This site posed a mixed chemical problem: its helices and loops put methionines, leucines and aromatic rings right beside lysines and acidic residues. A binder had to cover greasy surface while coping with charges that are costly to pull out of water.

The target was a phage ABA sandwich domain-containing protein from the Bacillus cereus group, and the binder was a nanobody. All structures and binding effects here were predicted by computation, not measured in experiments.

Target sequence, possibly one domain of the protein: MTNREIDNLVAEKILEWDEKDFAMMALLTGTNPDFSPSTRMQDAELIKIKLSDNFTFELNTKGKDKEAIFWSKDTETGFGGSDETEAMAICLAGLKAVGTDLSEVA

Starting nanobody: QVQLQESGGGLVQAGGSLRLSCAVSGIAVSRASMYWYRQAPGKQRELVAIIIIFDMIAYADSAKGRFTISRDNTKNTVYLQMDNLKPEDTAVYYCNAHRRRVDYWGQGTQVTVSS

Predicted structure:
Amino acid sequence: MTNREIDNLVAEKILEWDEKDFAMMALLTGTNPDFSPSTRMQDAELIKIKLSDNFTFELNTKGKDKEAIFWSKDTETGFGGSDETEAMAICLAGLKAVGTDLSEVA
Amino acid sequence: QVQLQESGGGLVQAGGSLRLSCAVSGIAVSRASMYWYRQAPGKQRELVAIIIIFDMIAYADSAKGRFTISRDNTKNTVYLQMDNLKPEDTAVYYCNAHRRRVDYWGQGTQVTVSS
């Protein structure tokens, strides 16, 4: 999956933007919103904030990789994502935590 | 039940300021996309400002630099600060909450800007 595909999934699946939100932002800005959680940590932090009601967050460094884990407060299940960058690791973990199937895209 | 109540409209001289409030019940403003629209007599309703989930904000060209949308999650209220008002800003202003393909509307508040 490309970074843009991940960014769009985060907006849709985690932040719950729908087609009206995308269309109205584009109408006013003349372009799609500059939202890049896969590459910008300030945008990736929004994922941690959105999920904090239902999850706790853990970040581990394993060699050159970052491992992000969202732990469900209800079930204590962990949803993990790994990447060389923290921002992408957070995106992947967050998408798994909300039930997005990444296997069909990869 | 979701309800939106606009307030803060009124008559103001050109160059003046008003702050509109949209008090929301039944849904958290932090979990909805919030919009301000306006409709002048004889014109179509037009989008003025957006604040969507996680404070992604945009403005219509006519509002940029003069209007500021914000929200207070503890009061469950969205604001539109309107500065340097012009007669062409005269309209009924509507608050809209959008979530999961459903739109909720307030009754509107009149803003009248005299020269």

Residues are numbered sequentially along each chain, not by an antibody scheme. Each step was made on the best design so far, called the reference, and compared with it.

## Step 1: Tyr35Phe/Met56Ile

With Tyr35Phe/Met56Ile installed, the nanobody was predicted to be a far superior binder. The starting design could not be placed reliably on the target. Now Phe35 in the binder's CDR1 rested against target Lys20 and Met24, while Ile56 in CDR2 met Trp17, Leu46 and the target's own Phe35. A branched hydrocarbon plausibly suited that greasy patch, but neither swap could take the credit alone. Both went into the new reference.

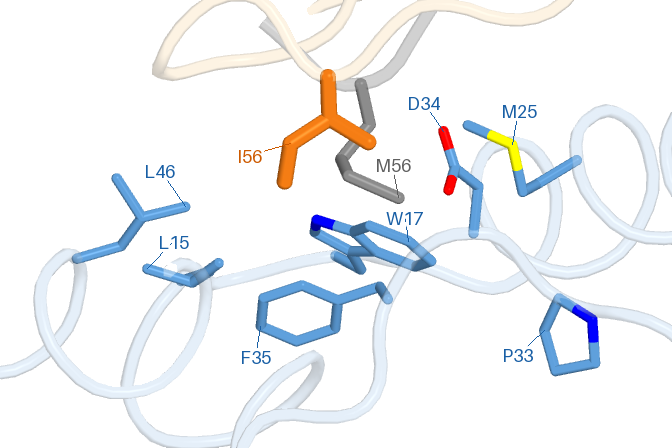
Met56Ile, with the old side chain in gray, the new one in orange, and target residues including Trp17, Phe35 and Leu46 in blue. Dashes in these pictures mark polar contacts in a single prediction; the description keeps to bonds found in a majority of the models.

## Step 2: Ala58Ile/Arg101Tyr

Following Ala58Ile/Arg101Tyr, modelled binding was much weaker. In the reference, Ala58 in CDR2 sat against target Met25 and Leu28, and Arg101 in CDR3 formed a salt bridge with target Glu19. The variant had no dependable binding geometry. Crowding at 58, loss of the charge at 101, or both could have been responsible, and the pair was dropped.

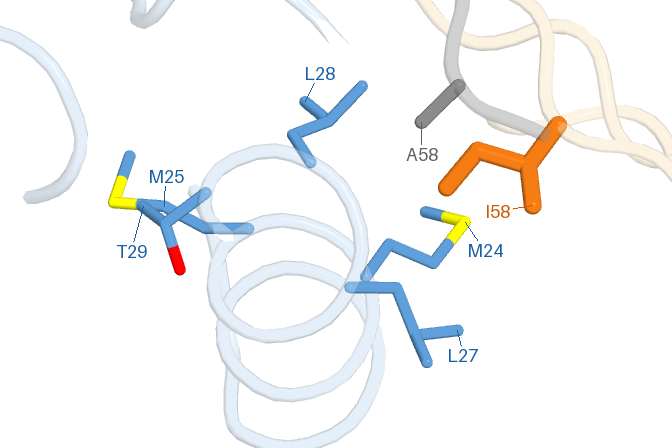
Ala58Ile beside target Met25, Leu28 and their neighbors.

## Step 3: Tyr59Trp

The predicted effect of Tyr59Trp, judged against the reference, was a large reduction in binding. Tyr59 in CDR2 had only grazed target Leu28, yet with tryptophan there the complex became uncertain. So small a contact did not explain the loss, though the larger ring may have disturbed neighboring binder residues. Tyrosine stayed.

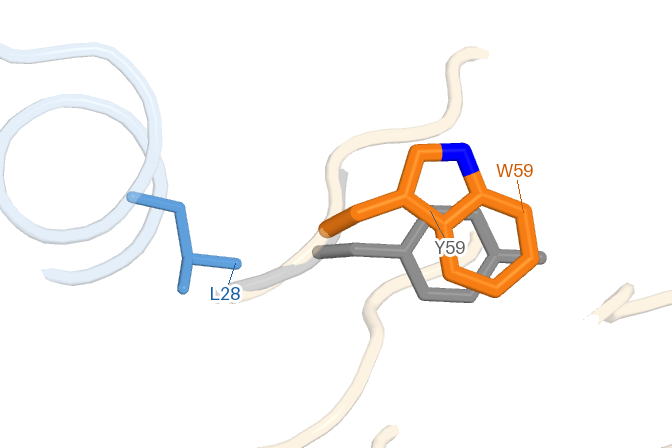
Tyr59Trp next to target Leu28.

## Step 4: Ile50Met/Arg101Tyr

For Ile50Met/Arg101Tyr, computed affinity was badly compromised. Ile50 in CDR2 had nestled among target Met24, Met25 and Leu28, and binder Arg101 had paired with target Glu19. No trustworthy arrangement emerged afterward. Flexible methionine may have fitted the helix less well, but this pair shared Arg101Tyr with step 2, so the blame could not be assigned. Neither swap was kept.

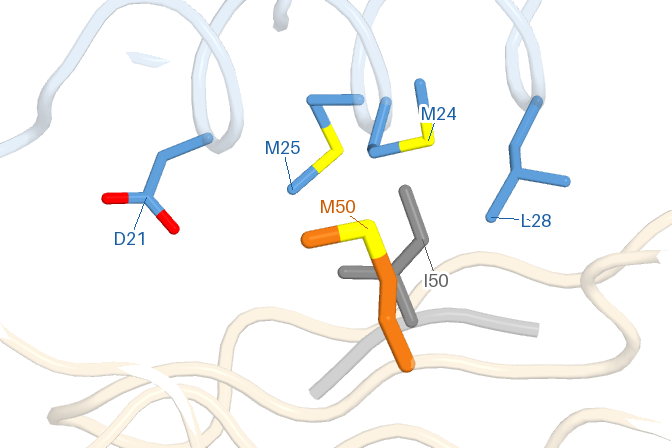
Ile50Met among target Asp21, Met24, Met25 and Leu28.

## Step 5: Arg101Lys

With Arg101Lys, the nanobody was expected to bind about as tightly as before. This CDR3 position traded its salt bridge with target Glu19 for a backbone hydrogen bond to target Asp18. Lysine preserved a long, positive side chain near two acids, which may have mattered more than any particular pairing. The reference kept arginine.

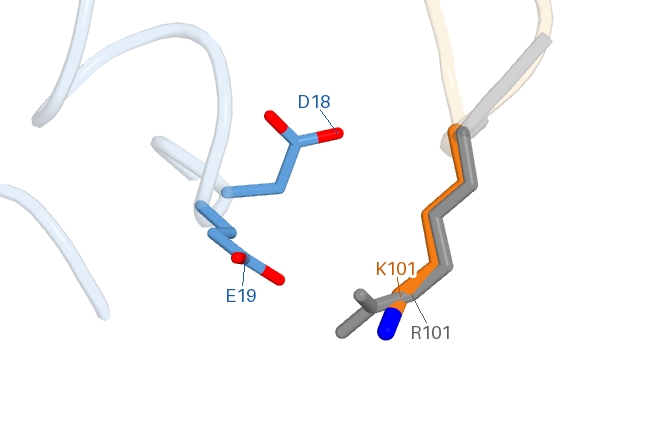
Arg101Lys near target Asp18 and Glu19.

## Step 6: Phe54Tyr

Phe54Tyr had essentially no effect on predicted binding. Either ring at this CDR2 position lay against target Leu15, Leu46, Ile49 and Lys50. The shared aromatic surface apparently did the work, and the added hydroxyl was tolerated without a clear benefit. Phenylalanine remained.

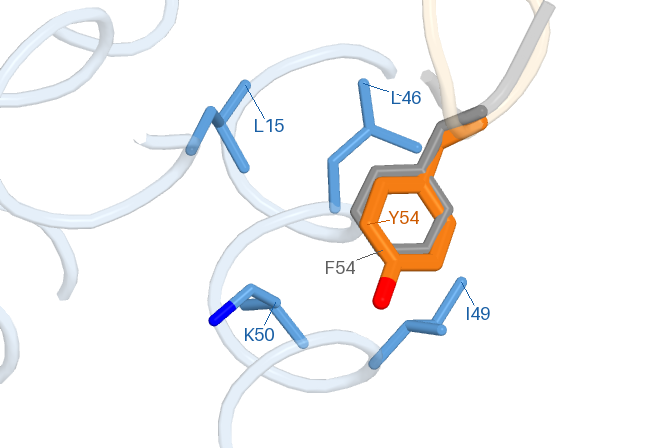
Phe54Tyr with target Leu15, Leu46, Ile49 and Lys50.

## Step 7: Phe35Val

With Phe35Val in place, the nanobody was modelled as an inferior binder. The CDR1 ring had reached both Lys20 and Met24 on the target, whereas valine reached only Met24. Binder Ile50 also lost its contact with target Met25. Valine was probably too short to fill the space, so being hydrophobic was not enough. The swap was discarded.

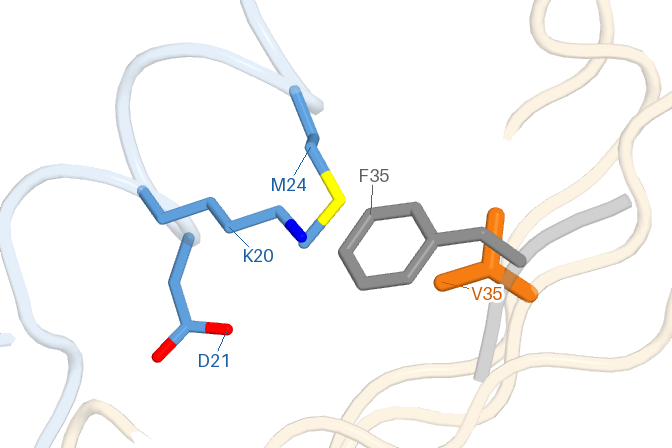
The binder's Phe35Val swap opposite target Lys20, Asp21 and Met24.

## Step 8: Ser33Arg

After Ser33Arg, the nanobody was predicted to bind far more weakly. Ser33 in CDR1 had made a hydrogen bond to target Asp21, and the arginine variant found no convincing placement. Arginine looks attractive beside an aspartate, but a spot that suited a small hydroxyl likely had no room for it. Serine was retained.

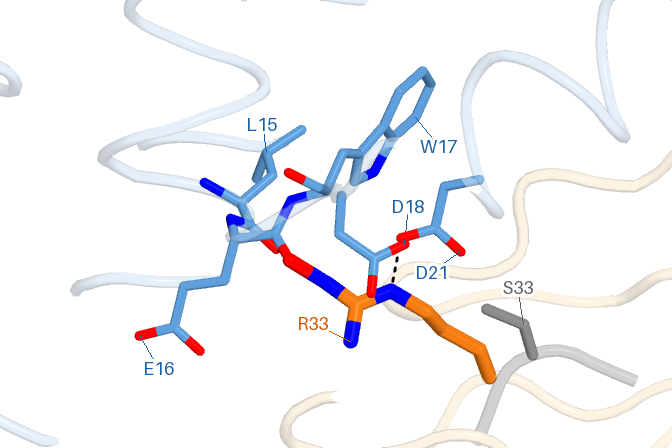
Ser33Arg near target Trp17, Asp18 and Asp21.

## Step 9: Arg101Ala

Against the reference, the computed effect of Arg101Ala was a steep drop in binding. Arginine had bridged to target Glu19, while alanine left the binding mode unresolved. Since lysine had been tolerated without that bridge, the likelier need at this CDR3 position was positive charge, side-chain length, or both. Arginine stayed.

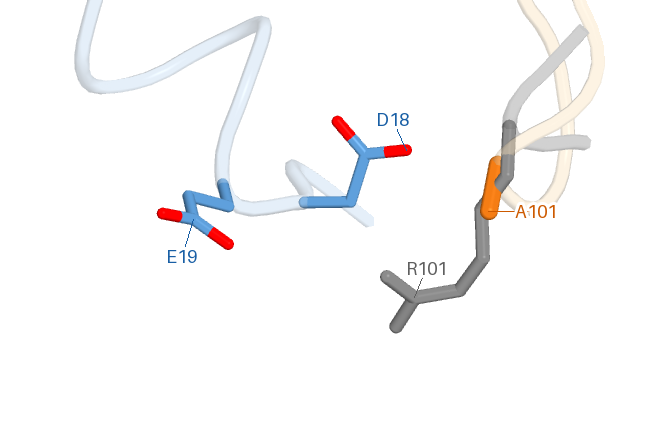
Arg101Ala beside target Asp18 and Glu19.

## Step 10: Asp103Thr

For Asp103Thr, predicted affinity fell sharply. Asp103 in CDR3 had lain against target Lys20 and formed a salt bridge with it. With threonine, the nanobody could no longer be positioned with confidence. A neutral hydroxyl was presumably a poor substitute for a carboxylate facing lysine, and the reference was unchanged.

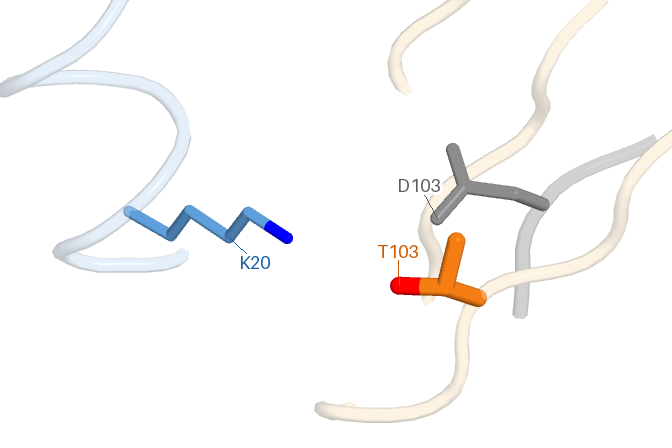
Asp103Thr opposite target Lys20.

## Step 11: Ile52Phe

With Ile52Phe, the nanobody was expected to bind much more tightly. This CDR2 residue touched target Trp17, Asp21 and Met25 both before and after, so the gain probably came from covering the same patch more fully. Aromatic rings generally pack well against tryptophan and methionine. Binder Arg101 lost its salt bridge with target Glu19, another sign that this pairing was dispensable. The variant became the reference.

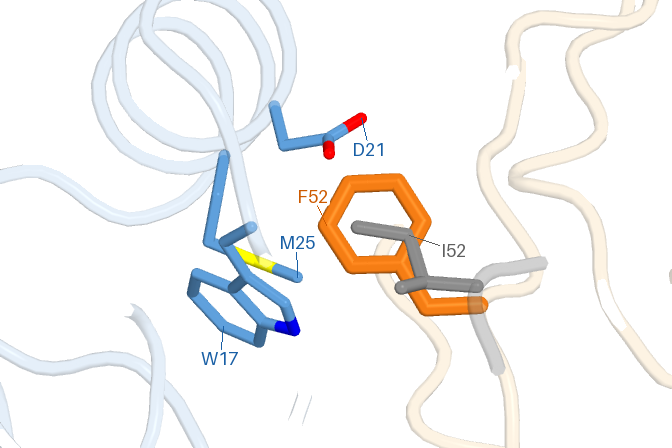
Ile52Phe against target Trp17, Asp21 and Met25.

## Step 12: Phe52Gly/Tyr59Lys

Phe52Gly/Tyr59Lys came out as strongly unfavorable for modelled binding. These CDR2 swaps removed the ring covering target Trp17, Asp21 and Met25 and put a charge where tyrosine had brushed target Leu28. No reliable complex remained. Losing Phe52 was the more obvious suspect, but neither swap was tested alone, and both were dropped.

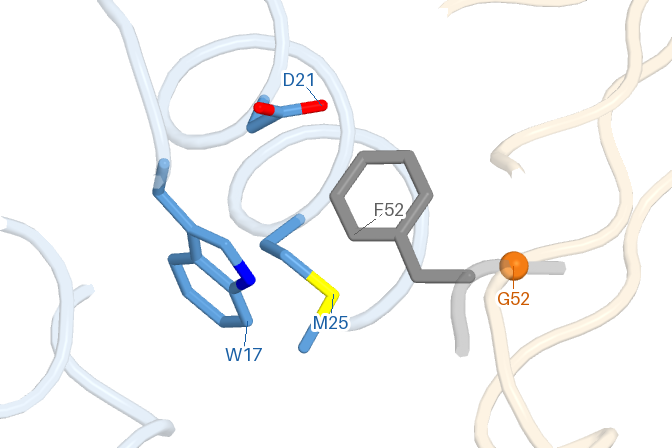
Phe52Gly beside target Trp17, Asp21 and Met25.

## Step 13: Asp103Gln

Carrying Asp103Gln, the nanobody was predicted to be a far poorer binder. Aspartate's packing and salt bridge with target Lys20 dwindled to a glancing contact, and binder Phe35 also lost touch with that lysine. The bridge from binder Arg101 to target Glu19 returned without rescuing the design. Two neutral replacements had now fared badly, suggesting that the negative charge mattered. Aspartate stayed.

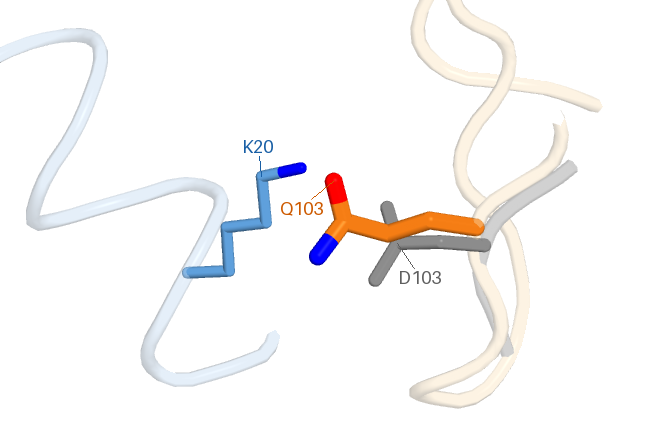
Asp103Gln next to target Lys20.

## Step 14: Phe52Ile/Phe54Arg

Following Phe52Ile/Phe54Arg, computed binding was much weaker. The first swap undid the gain against target Trp17, Asp21 and Met25. The second put a charge where a ring had met target Leu15, Leu46, Ile49 and Lys50, and the variant had no credible placement. Arginine seemed ill suited to greasy surface beside a lysine, although its share of the loss was unknown. Both phenylalanines were retained.

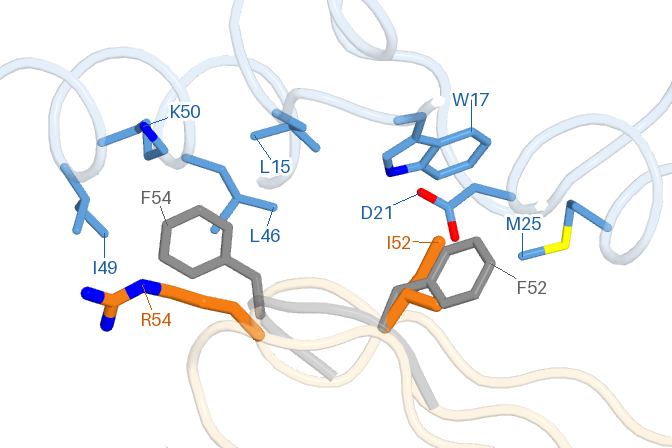
Phe52Ile/Phe54Arg laid onto the earlier design's pose, with target residues including Trp17, Met25, Leu46 and Lys50.

## Step 15: Phe35Tyr

The predicted effect of Phe35Tyr, judged against the reference, was an improvement in binding. The CDR1 ring kept its contacts with target Lys20 and Met24 and added a hydrogen bond to target Asp21, the likely source of the gain. This restored the starting residue and became the reference. It also hinted that Met56Ile had driven step 1, although tyrosine was now being tested with Phe52 present.

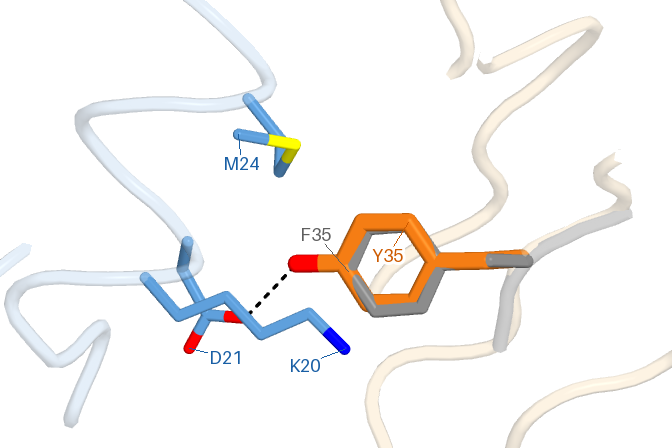
The binder's Phe35Tyr swap with target Lys20, Asp21 and Met24.

## Step 16: Ile53Gln

For Ile53Gln, modelled affinity was essentially unaltered. Isoleucine in CDR2 had leaned on target Leu15 and Lys50, whereas glutamine made a hydrogen bond to Lys50. Lysine offers both a hydrocarbon stem and a polar tip, so one interaction may have roughly paid for the other. The reference kept isoleucine.

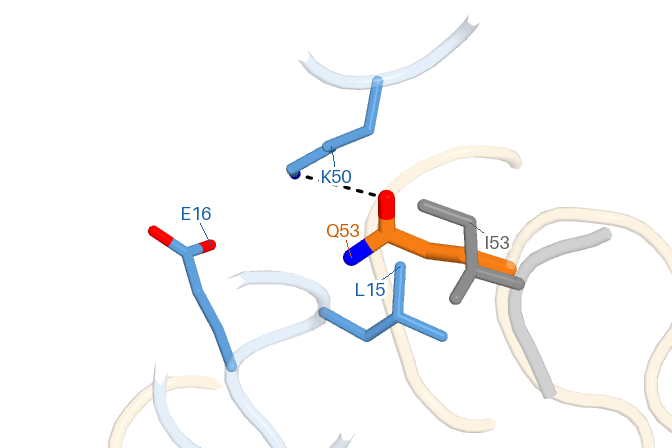
Ile53Gln near target Leu15, Glu16 and Lys50.

## Step 17: Ala28Leu

With Ala28Leu, the nanobody was expected to bind about as tightly as the reference. Neither residue at this CDR1 position made a persistent contact with the target, so the extra hydrocarbon apparently had nothing to cover. The swap was not carried forward.

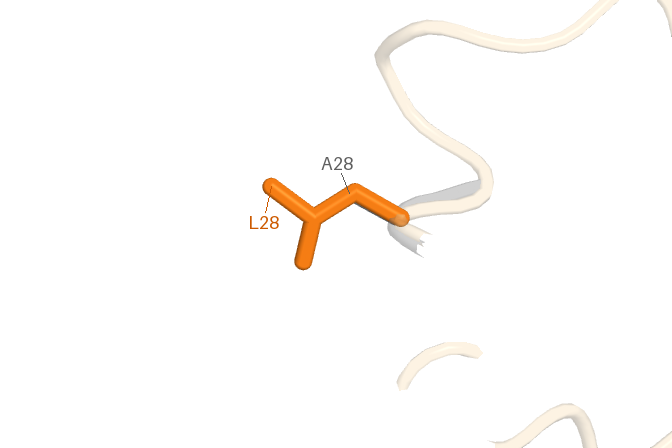
Ala28Leu, with no target residue close enough to be drawn.

## The resulting design

The best design overall came from step 15. It differed from the start only by Ile52Phe/Met56Ile, had a confidently modelled interface, and was predicted to bind far better.

Final nanobody: QVQLQESGGGLVQAGGSLRLSCAVSGIAVSRASMYWYRQAPGKQRELVAIIFIFDIIAYADSAKGRFTISRDNTKNTVYLQMDNLKPEDTAVYYCNAHRRRVDYWGQGTQVTVSS

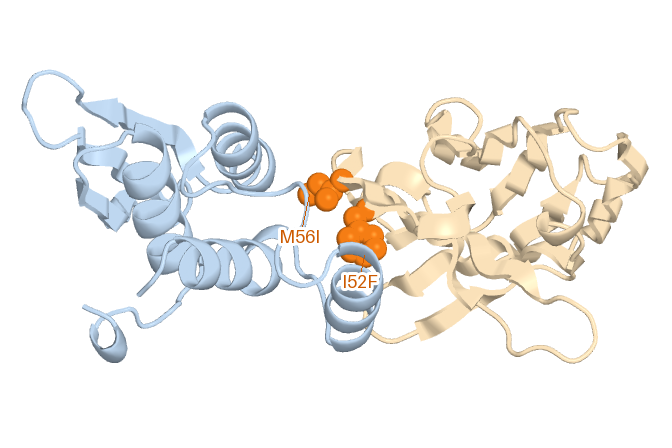
The whole final complex, with the target in pale blue, the binder in pale orange, and the Ile52Phe/Met56Ile side chains as orange spheres.

The predictions favored a hydrophobic CDR2 face: phenylalanine at 52 against target Trp17 and Met25, phenylalanine or tyrosine at 54 by target Leu46 and Ile49, and probably isoleucine at 56 against target Trp17 and Phe35. Binder Ile50, Ala58 and framework Leu47 covered the helix around target Leu28, while binder position 53 accepted isoleucine or glutamine.

Beside that face, they favored well-matched polar partners. Binder Ser33 and Tyr35 hydrogen-bonded to target Asp21, binder Asn96 and the negatively charged Asp103 engaged target Lys20, and binder His98 and Arg101 met target Asp18. Position 101 did best with a long, positive side chain.

The changes to avoid, by these predictions, were neutralizing Asp103, shrinking the binder's side chains at 35, 52 or 101, and putting arginine at 33 or tryptophan at 59.